The starting design is a 125-residue nanobody against a DUF6894 domain-containing protein from an unclassified Mesorhizobium. All structures and outcomes here are computed, and no binder was made or assayed.

Target sequence: MVRDVRATMTIYYFDVEENGELTPDRAGVECTDFNHAKKEAVRAIVDMTRDALPDGDHHELQLTVRDKSGAVVLEVTLNFDARSGSR

Starting design: EVQLLESGGGEVQPGGSLRLSCAASGFNFRLFVMSWYRQAPGKQREWVSTINRDGDTYYAESVKGRFTISRDNAKNTLYLQMSSLRAEDTAVYYCAKARTMDPPGIREEEAYAYWGQGTLVTVKP

Predicted starting complex, target first:
Amino acid sequence: MVRDVRATMTIYYFDVEENGELTPDRAGVECTDFNHAKKEAVRAIVDMTRDALPDGDHHELQLTVRDKSGAVVLEVTLNFDARSGSR
Amino acid sequence: EVQLLESGGGEVQPGGSLRLSCAASGFNFRLFVMSWYRQAPGKQREWVSTINRDGDTYYAESVKGRFTISRDNAKNTLYLQMSSLRAEDTAVYYCAKARTMDPPGIREEEAYAYWGQGTLVTVKP
């Protein structure tokens, strides 16, 4: 039955910090396992970087994945840093 | 606390227009697929429209060309602009947040974990 599929899902919480501003996740994301949560976190931070269309020389994003107990199980960081060469 | 608060419903004449809003809080709104559903009296709740994280939009055949879904990620708000309204559009309209960031089936009610209380749209003769 379709209902039994959700009995195998695990909820992870994806907090996002963008240039120092934290947005806590109070909803959670249903994932099949930790590896699924990791893929979602990497995809999310890449998508957020693309959407932000970074201007200037620096942009910081950190996504922190917590389990139900509140323990941090993954941190994903993406930093944009543009440096001019001697050209 | 996760909240989805719909507004903008009311009574309107046939051919009229309404704009529904759904204010979202408690999660990173921009990361999630969001949908509108509706339920007419005595009927099952039916899918109306979906907007994904990239802004791509999808519509039920019964509303295509008349309804426009949109989102304002800066205001954490989902919209449904309804025009050319008909009697069959009378329903309670619900805002829905996907349980995953990118669900494989956007039309399935099971893809959505949080629902608003709904806003009533009535199209009068």
């Amino acid at each position: 039955m379709v209902r039994d599929v959700r009995a195998t899902m695990t909820i992870y919480y994806f907090d996002v910090e963008e240039n120092g501003e934290l947005t806590p996740d109070r909803a959670g994301v249903e994932c099949t396992d930790f590896n699924h949560a990791k893929k979602e976190a990497v995809r999310a931070i890449v998508d957020m970087t693309r959407d932000a269309l970074p201007d200037g020389d620096h942009h910081e994003l950190q996504l922190t994945v917590r389990d139900k107990s509140g323990a941090v199980v993954l941190e994903v960081t993406l930093n944009f840093d543009a440096r001019s060469g001697s050209r | 606390e996760v909240q989805l608060l719909e507004s903008g419903g009311g009574e309107v004449q046939p051919g009229g227009s309404l704009r529904l809003s759904c204010a979202a809080s408690g999660f990173n709104f921009r990361l999630f697929v969001m949908s509108w559903y509706r339920q007419a009296p005595g009927k099952q709740r039916e899918w109306v429209s979906t907007i994904n994280r990239d802004g791509d939009t999808y519509y039920a055949e019964s509303v295509k060309g008349r309804f426009t879904i949109s989102r304002d990620n800066a205001k954490n708000t989902l919209y449904l602009q309804m025009s050319s309204l008909r009697a069959e559009d009378t329903a309670v309209y619900y805002c829905a947040k996907a349980r995953t960031m990118d669900p494989p089936g956007i039309r399935e009610e099971e893809a959505y974990a949080y629902w608003g209380q709904g806003t009533l749209v009535t199209v009068k003769p």

Residues are numbered sequentially along each chain, not by an antibody scheme. In CDR1, G26 forms a backbone hydrogen bond with target R26, while F27, N28, R30, L31 and F32 cover a mostly nonpolar patch of target V16, T23, A27, V29, A44 and M48. In CDR2, R53 and D54 form salt bridges with target D47 and R50, respectively. In CDR3, R99 pairs with target E30 through both backbone and side chain, M101 rests on target F14 and A44, and D102 forms a salt bridge with target R43. Each step is compared with the reference, the best design so far.

The first step combines G26D/N28G/R30L/R53Y and ranks far worse. The original residues supplied the backbone bond to target R26, packing against target V16, T23 and M48, and the salt bridge to target D47. The variant cannot be placed reliably on the target, and the loss cannot be assigned to any one swap.

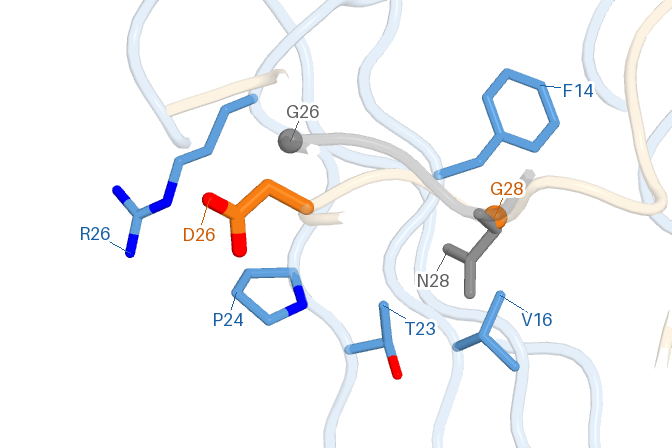
G26D and N28G near target V16, T23 and R26, with old side chains in gray, new ones in orange and target residues in blue. Only one of the repeated predictions is pictured each time, with dashes for its possible hydrogen bonds; the text counts only contacts that most of the models share.

D102K comes out behind in the prediction. The aspartate paired with target R43, and with lysine the binding geometry becomes uncertain. Bringing a positive charge to a target arginine plausibly turns attraction into repulsion.

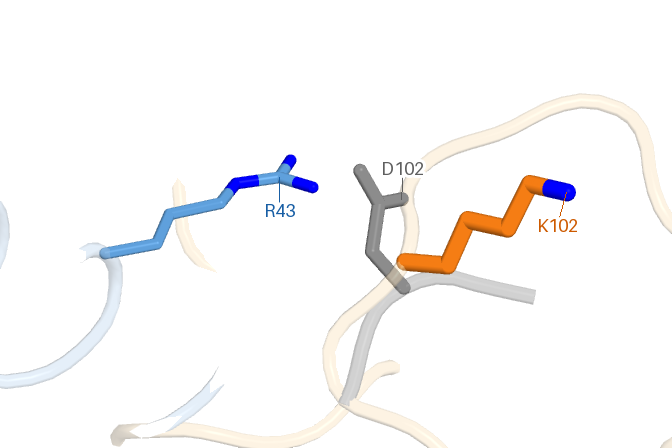
D102K beside target R43, with the variant overlaid on the earlier design's pose.

K97M/T100S/M101F/R107P, all in CDR3, ranks better and becomes the reference. F101 keeps the methionine's contact with target F14 and trades target A44 for V29 and E40. Binder positions 97 and 100 only graze the target before and after, position 107 makes no lasting contact, and binder D54 loses its bridge to target R50. An aromatic ring may suit this patch, but the step does not separate its effect from those of the other swaps.

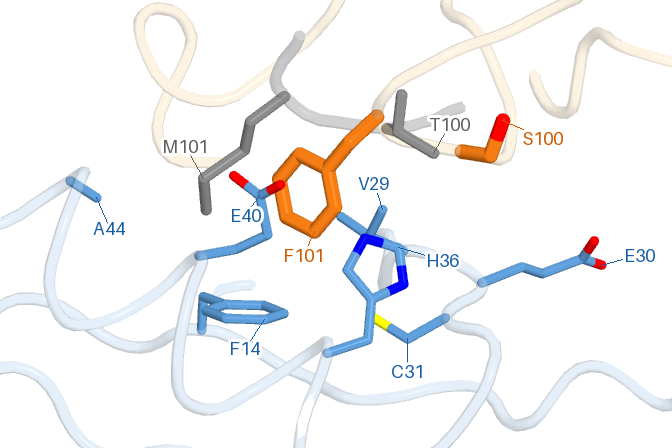
M101F and T100S with target F14, V29, E30, E40 and A44.

With D54R, the design comes out ahead in the prediction, and the swap is carried forward. D54 had come to pair with target R43 while lying close to the negative target D47. R54 has no consistent partner in this model, and binder R53 no longer sits near the positive target R43. The gain therefore seems to come from relieving like-charge repulsion.

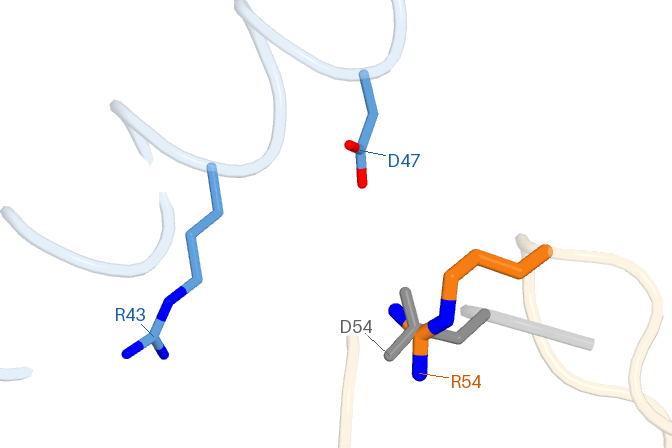
D54R near target R43 and D47.

L31W ranks far worse. The leucine fitted against A44 and M48 on a target helix, whereas the tryptophan variant has no dependable placement. Both side chains are hydrophobic, so the likely problem is that the indole is too bulky for this site.

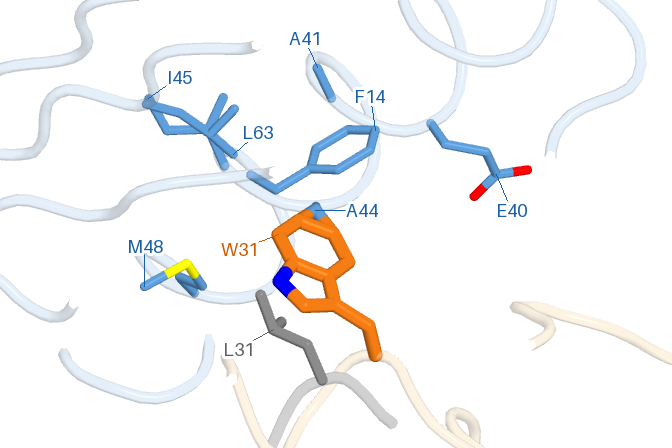
L31W among target F14, A44, I45, M48 and L63.

The prediction puts R53S behind the reference. The arginine lay against target A44 and formed a salt bridge with target D47, and the serine keeps no regular contact. A short, neutral side chain apparently lacks the reach and charge to engage this part of the helix.

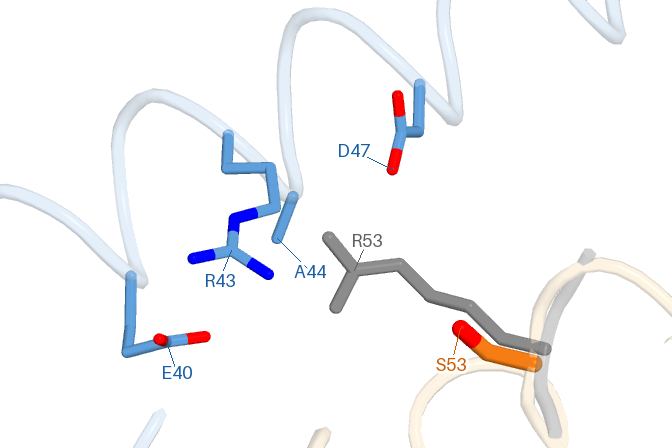
R53S facing target E40, R43, A44 and D47.

N28T/R53E/M97F/D102R ranks far worse. In the reference, N28 hydrogen bonds to the backbone of target F14 and T23, R53 pairs with target D47, M97 rests on target A27, and D102 only brushes target E40. No clear binding mode emerges for the variant. A glutamate facing target D47 could be repelled, although the other swaps may matter as much.

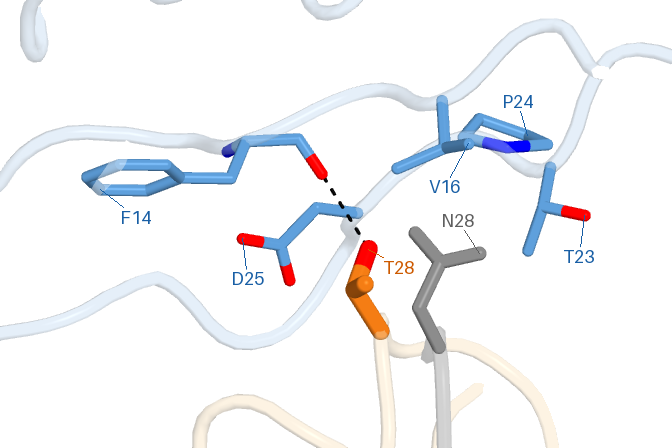
N28T with target F14, V16, T23 and D25.

On its own, N28S ranks worse. The serine still touches target V16, but it gives up the asparagine's packing on target T23 and its hydrogen bonds to the target backbone. The smaller side chain seems to offer nothing in exchange.

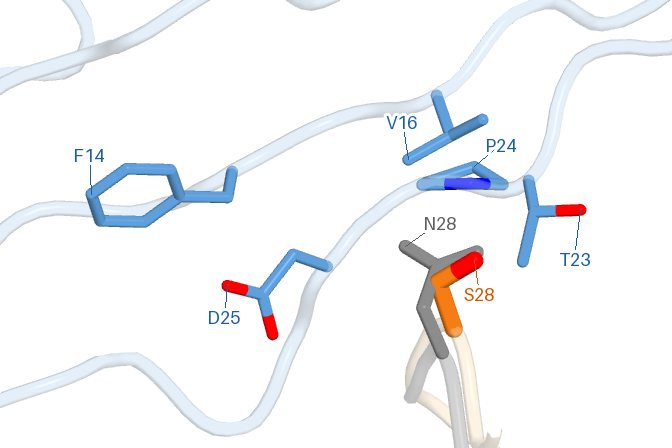
N28S beside target F14, V16 and T23.

At the same position, N28R comes out about level with the reference and is not kept. The arginine lies along target V16, T23 and M48, hydrogen bonds to T23 and forms a salt bridge with target E18. Meanwhile, binder G26 loses its backbone bond to target R26, and framework residue V2 loses its packing on target R26 and A27. The gains and losses may cancel.

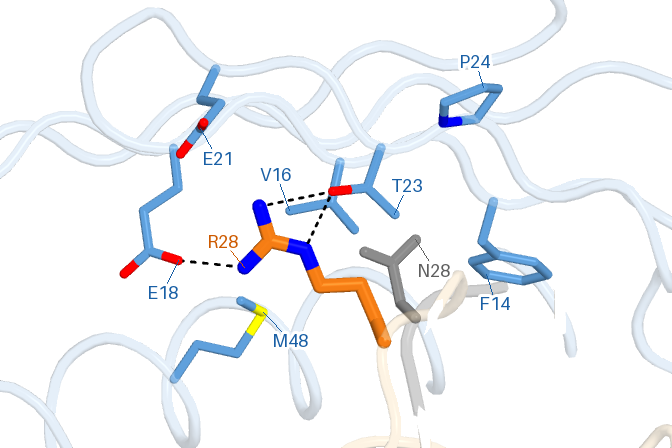
N28R with target V16, E18, T23 and M48.

F27T falls far behind in the prediction. The phenylalanine sat against target A27, whereas the threonine only skims target T23, D25 and A27, and the bond between binder G26 and target R26 disappears. This suggests that the ring also holds CDR1 in a shape that allows the neighboring backbone bond.

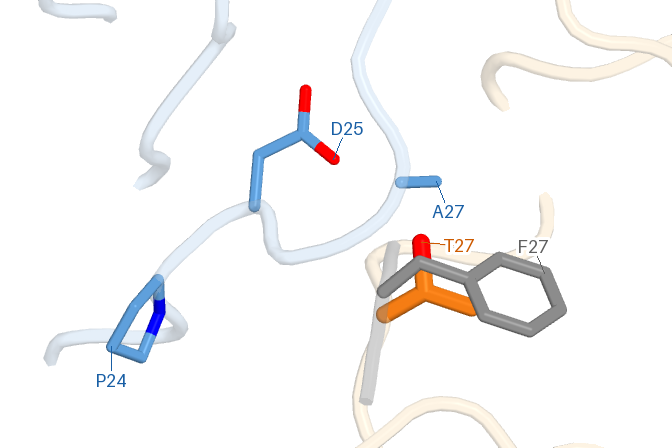
F27T near target P24, D25 and A27.

The next step, G26Y/R30D/R99T/A111W, ranks far worse. G26 and R99 made backbone bonds to target R26 and E30, R30 leaned on target M48 and paired with target D51, and A111 just reached target R6. The variant's position is too uncertain for new contacts to be read. Reversing the charge near target D51 is one possible cause among several.

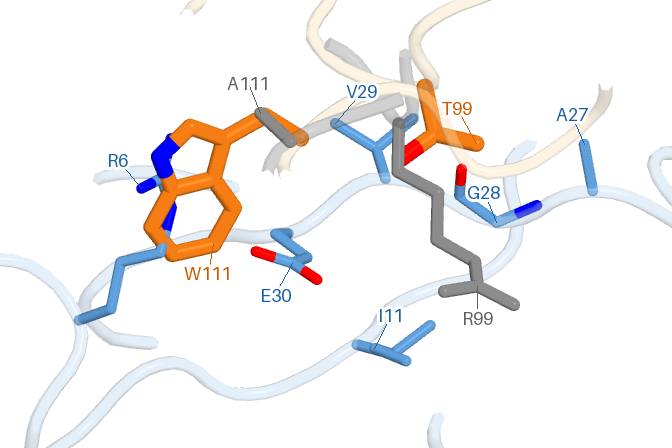
R99T and A111W near target R6, V29 and E30, with the variant overlaid on the earlier design's pose.

N28Y comes out behind in the prediction. The tyrosine keeps the packing on target V16 and T23, extends to target M48 and hydrogen bonds to target E18, in place of the asparagine's bonds to the target backbone. These contacts resemble those of arginine at this position and do not by themselves explain the drop.

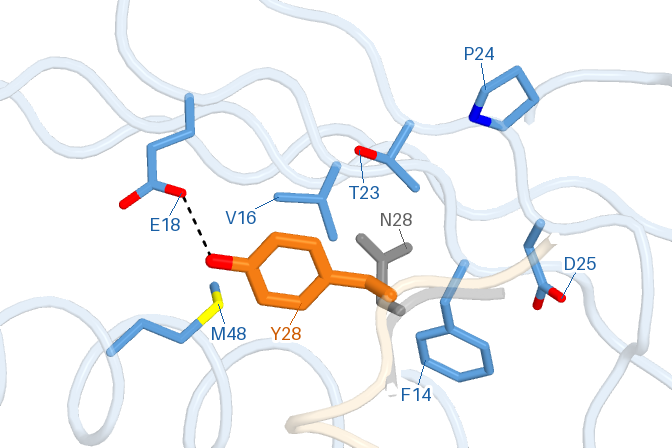
N28Y among target V16, E18, T23 and M48.

With R30K, the design ranks worse. The lysine still meets target M48, but its salt bridge goes to target E18 where the arginine's went to target D51. Charge is conserved and the contacts give no clear cause, though arginine's broad, flat end group may fit this surface better.

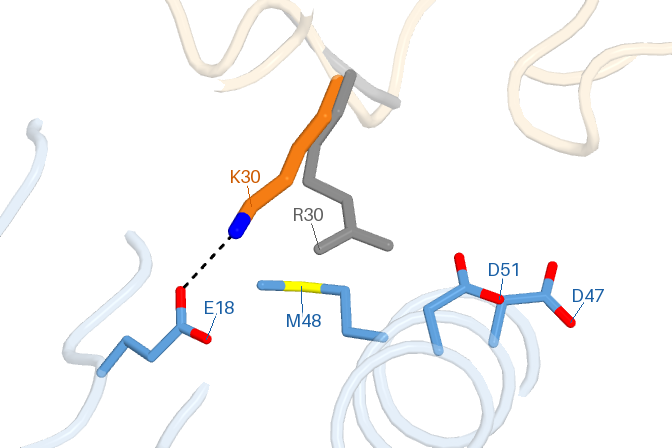
R30K with target E18, M48 and D51.

G26M lands far behind in the prediction. The glycine made the backbone bond to target R26, and with methionine the model finds no convincing arrangement of the complex. The loop may need a backbone conformation that glycine adopts easily, or it may have no room for a large side chain.

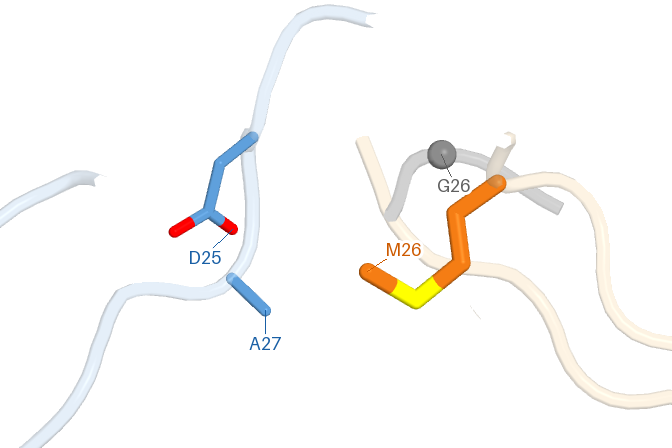
G26M near target D25 and A27, with the variant overlaid on the earlier design's pose.

R54D/S100E/F101L/G105P ranks worse. L101 meets target F14, V29 and E40 just as the phenylalanine did, E100 reaches target M9 where serine grazed target V29, and binder position 105 still has no regular partner. D54 regains its bridge to target R43 but again sits near target D47, and binder R53 is once more close to target R43. The return of these like-charge pairs fits the earlier D54R result, although the other swaps may contribute.

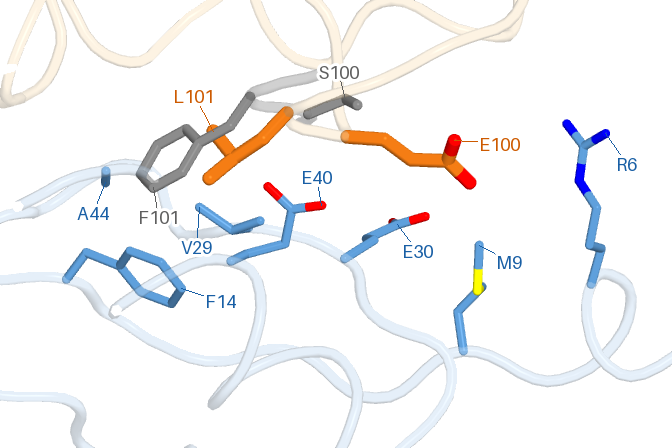
F101L and S100E with target M9, F14, V29 and E40.

N28P comes out ahead in the prediction and becomes the reference. Proline cannot donate the asparagine's hydrogen bonds, but it keeps the packing on target V16 and T23 and adds target D25, while binder L31 now reaches target V16. Those hydrogen bonds thus appear replaceable. Unlike serine, proline may make up for them by fitting closely and stiffening the loop.

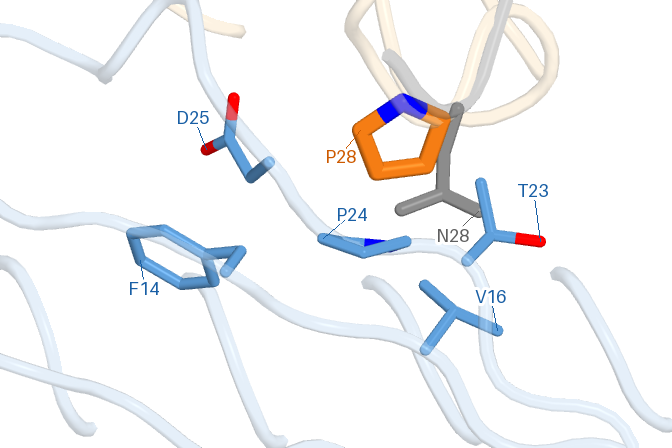
N28P against target V16, T23 and D25.

The best design overall carries N28P/D54R/K97M/T100S/M101F/R107P and ranks far better than the start, with a confidently predicted interface.

Final design: EVQLLESGGGEVQPGGSLRLSCAASGFPFRLFVMSWYRQAPGKQREWVSTINRRGDTYYAESVKGRFTISRDNAKNTLYLQMSSLRAEDTAVYYCAMARSFDPPGIPEEEAYAYWGQGTLVTVKP

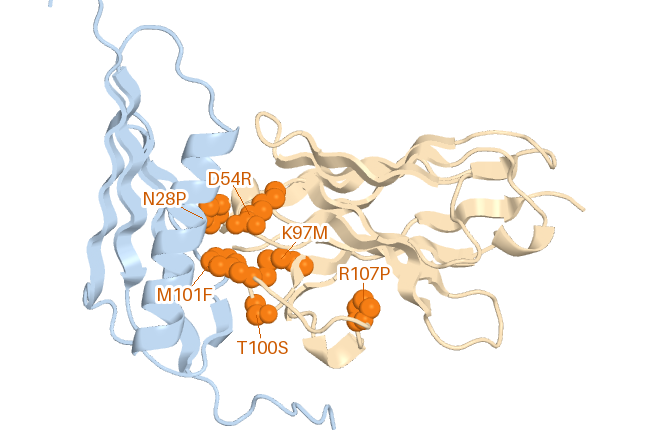
The whole final complex, with the target in pale blue, the binder in pale orange and the side chains that differ from the start as orange spheres.

The predictions favor a binder whose CDR1 fits closely over the target's nonpolar patch. That means glycine at 26 for the backbone bond to target R26, phenylalanine at 27 on target A27, proline at 28 on target V16, T23 and D25, and leucine at 31 against target V16 and M48. Arginine is preferred to lysine at 30, even though in the final model it meets the same target E18 and M48 that lysine did. Binder V2, F32, M97 and Y114 also gather around target A27. In CDR3, R99 pairs with target E30 and F101 covers target F14, V29 and E40, although neither position was varied alone.

Facing the target helix, the predictions favor long, positive side chains in CDR2. In the final model, R53 forms salt bridges with target E40 and D47, and R54 also reaches D47 despite lying near target R50. The changes to avoid are a large side chain at binder position 26, loss of the ring at 27, serine or tyrosine at 28, tryptophan at 31, a short neutral residue at 53, an acid at 54 beside target D47, and lysine at 102 where it would face target R43.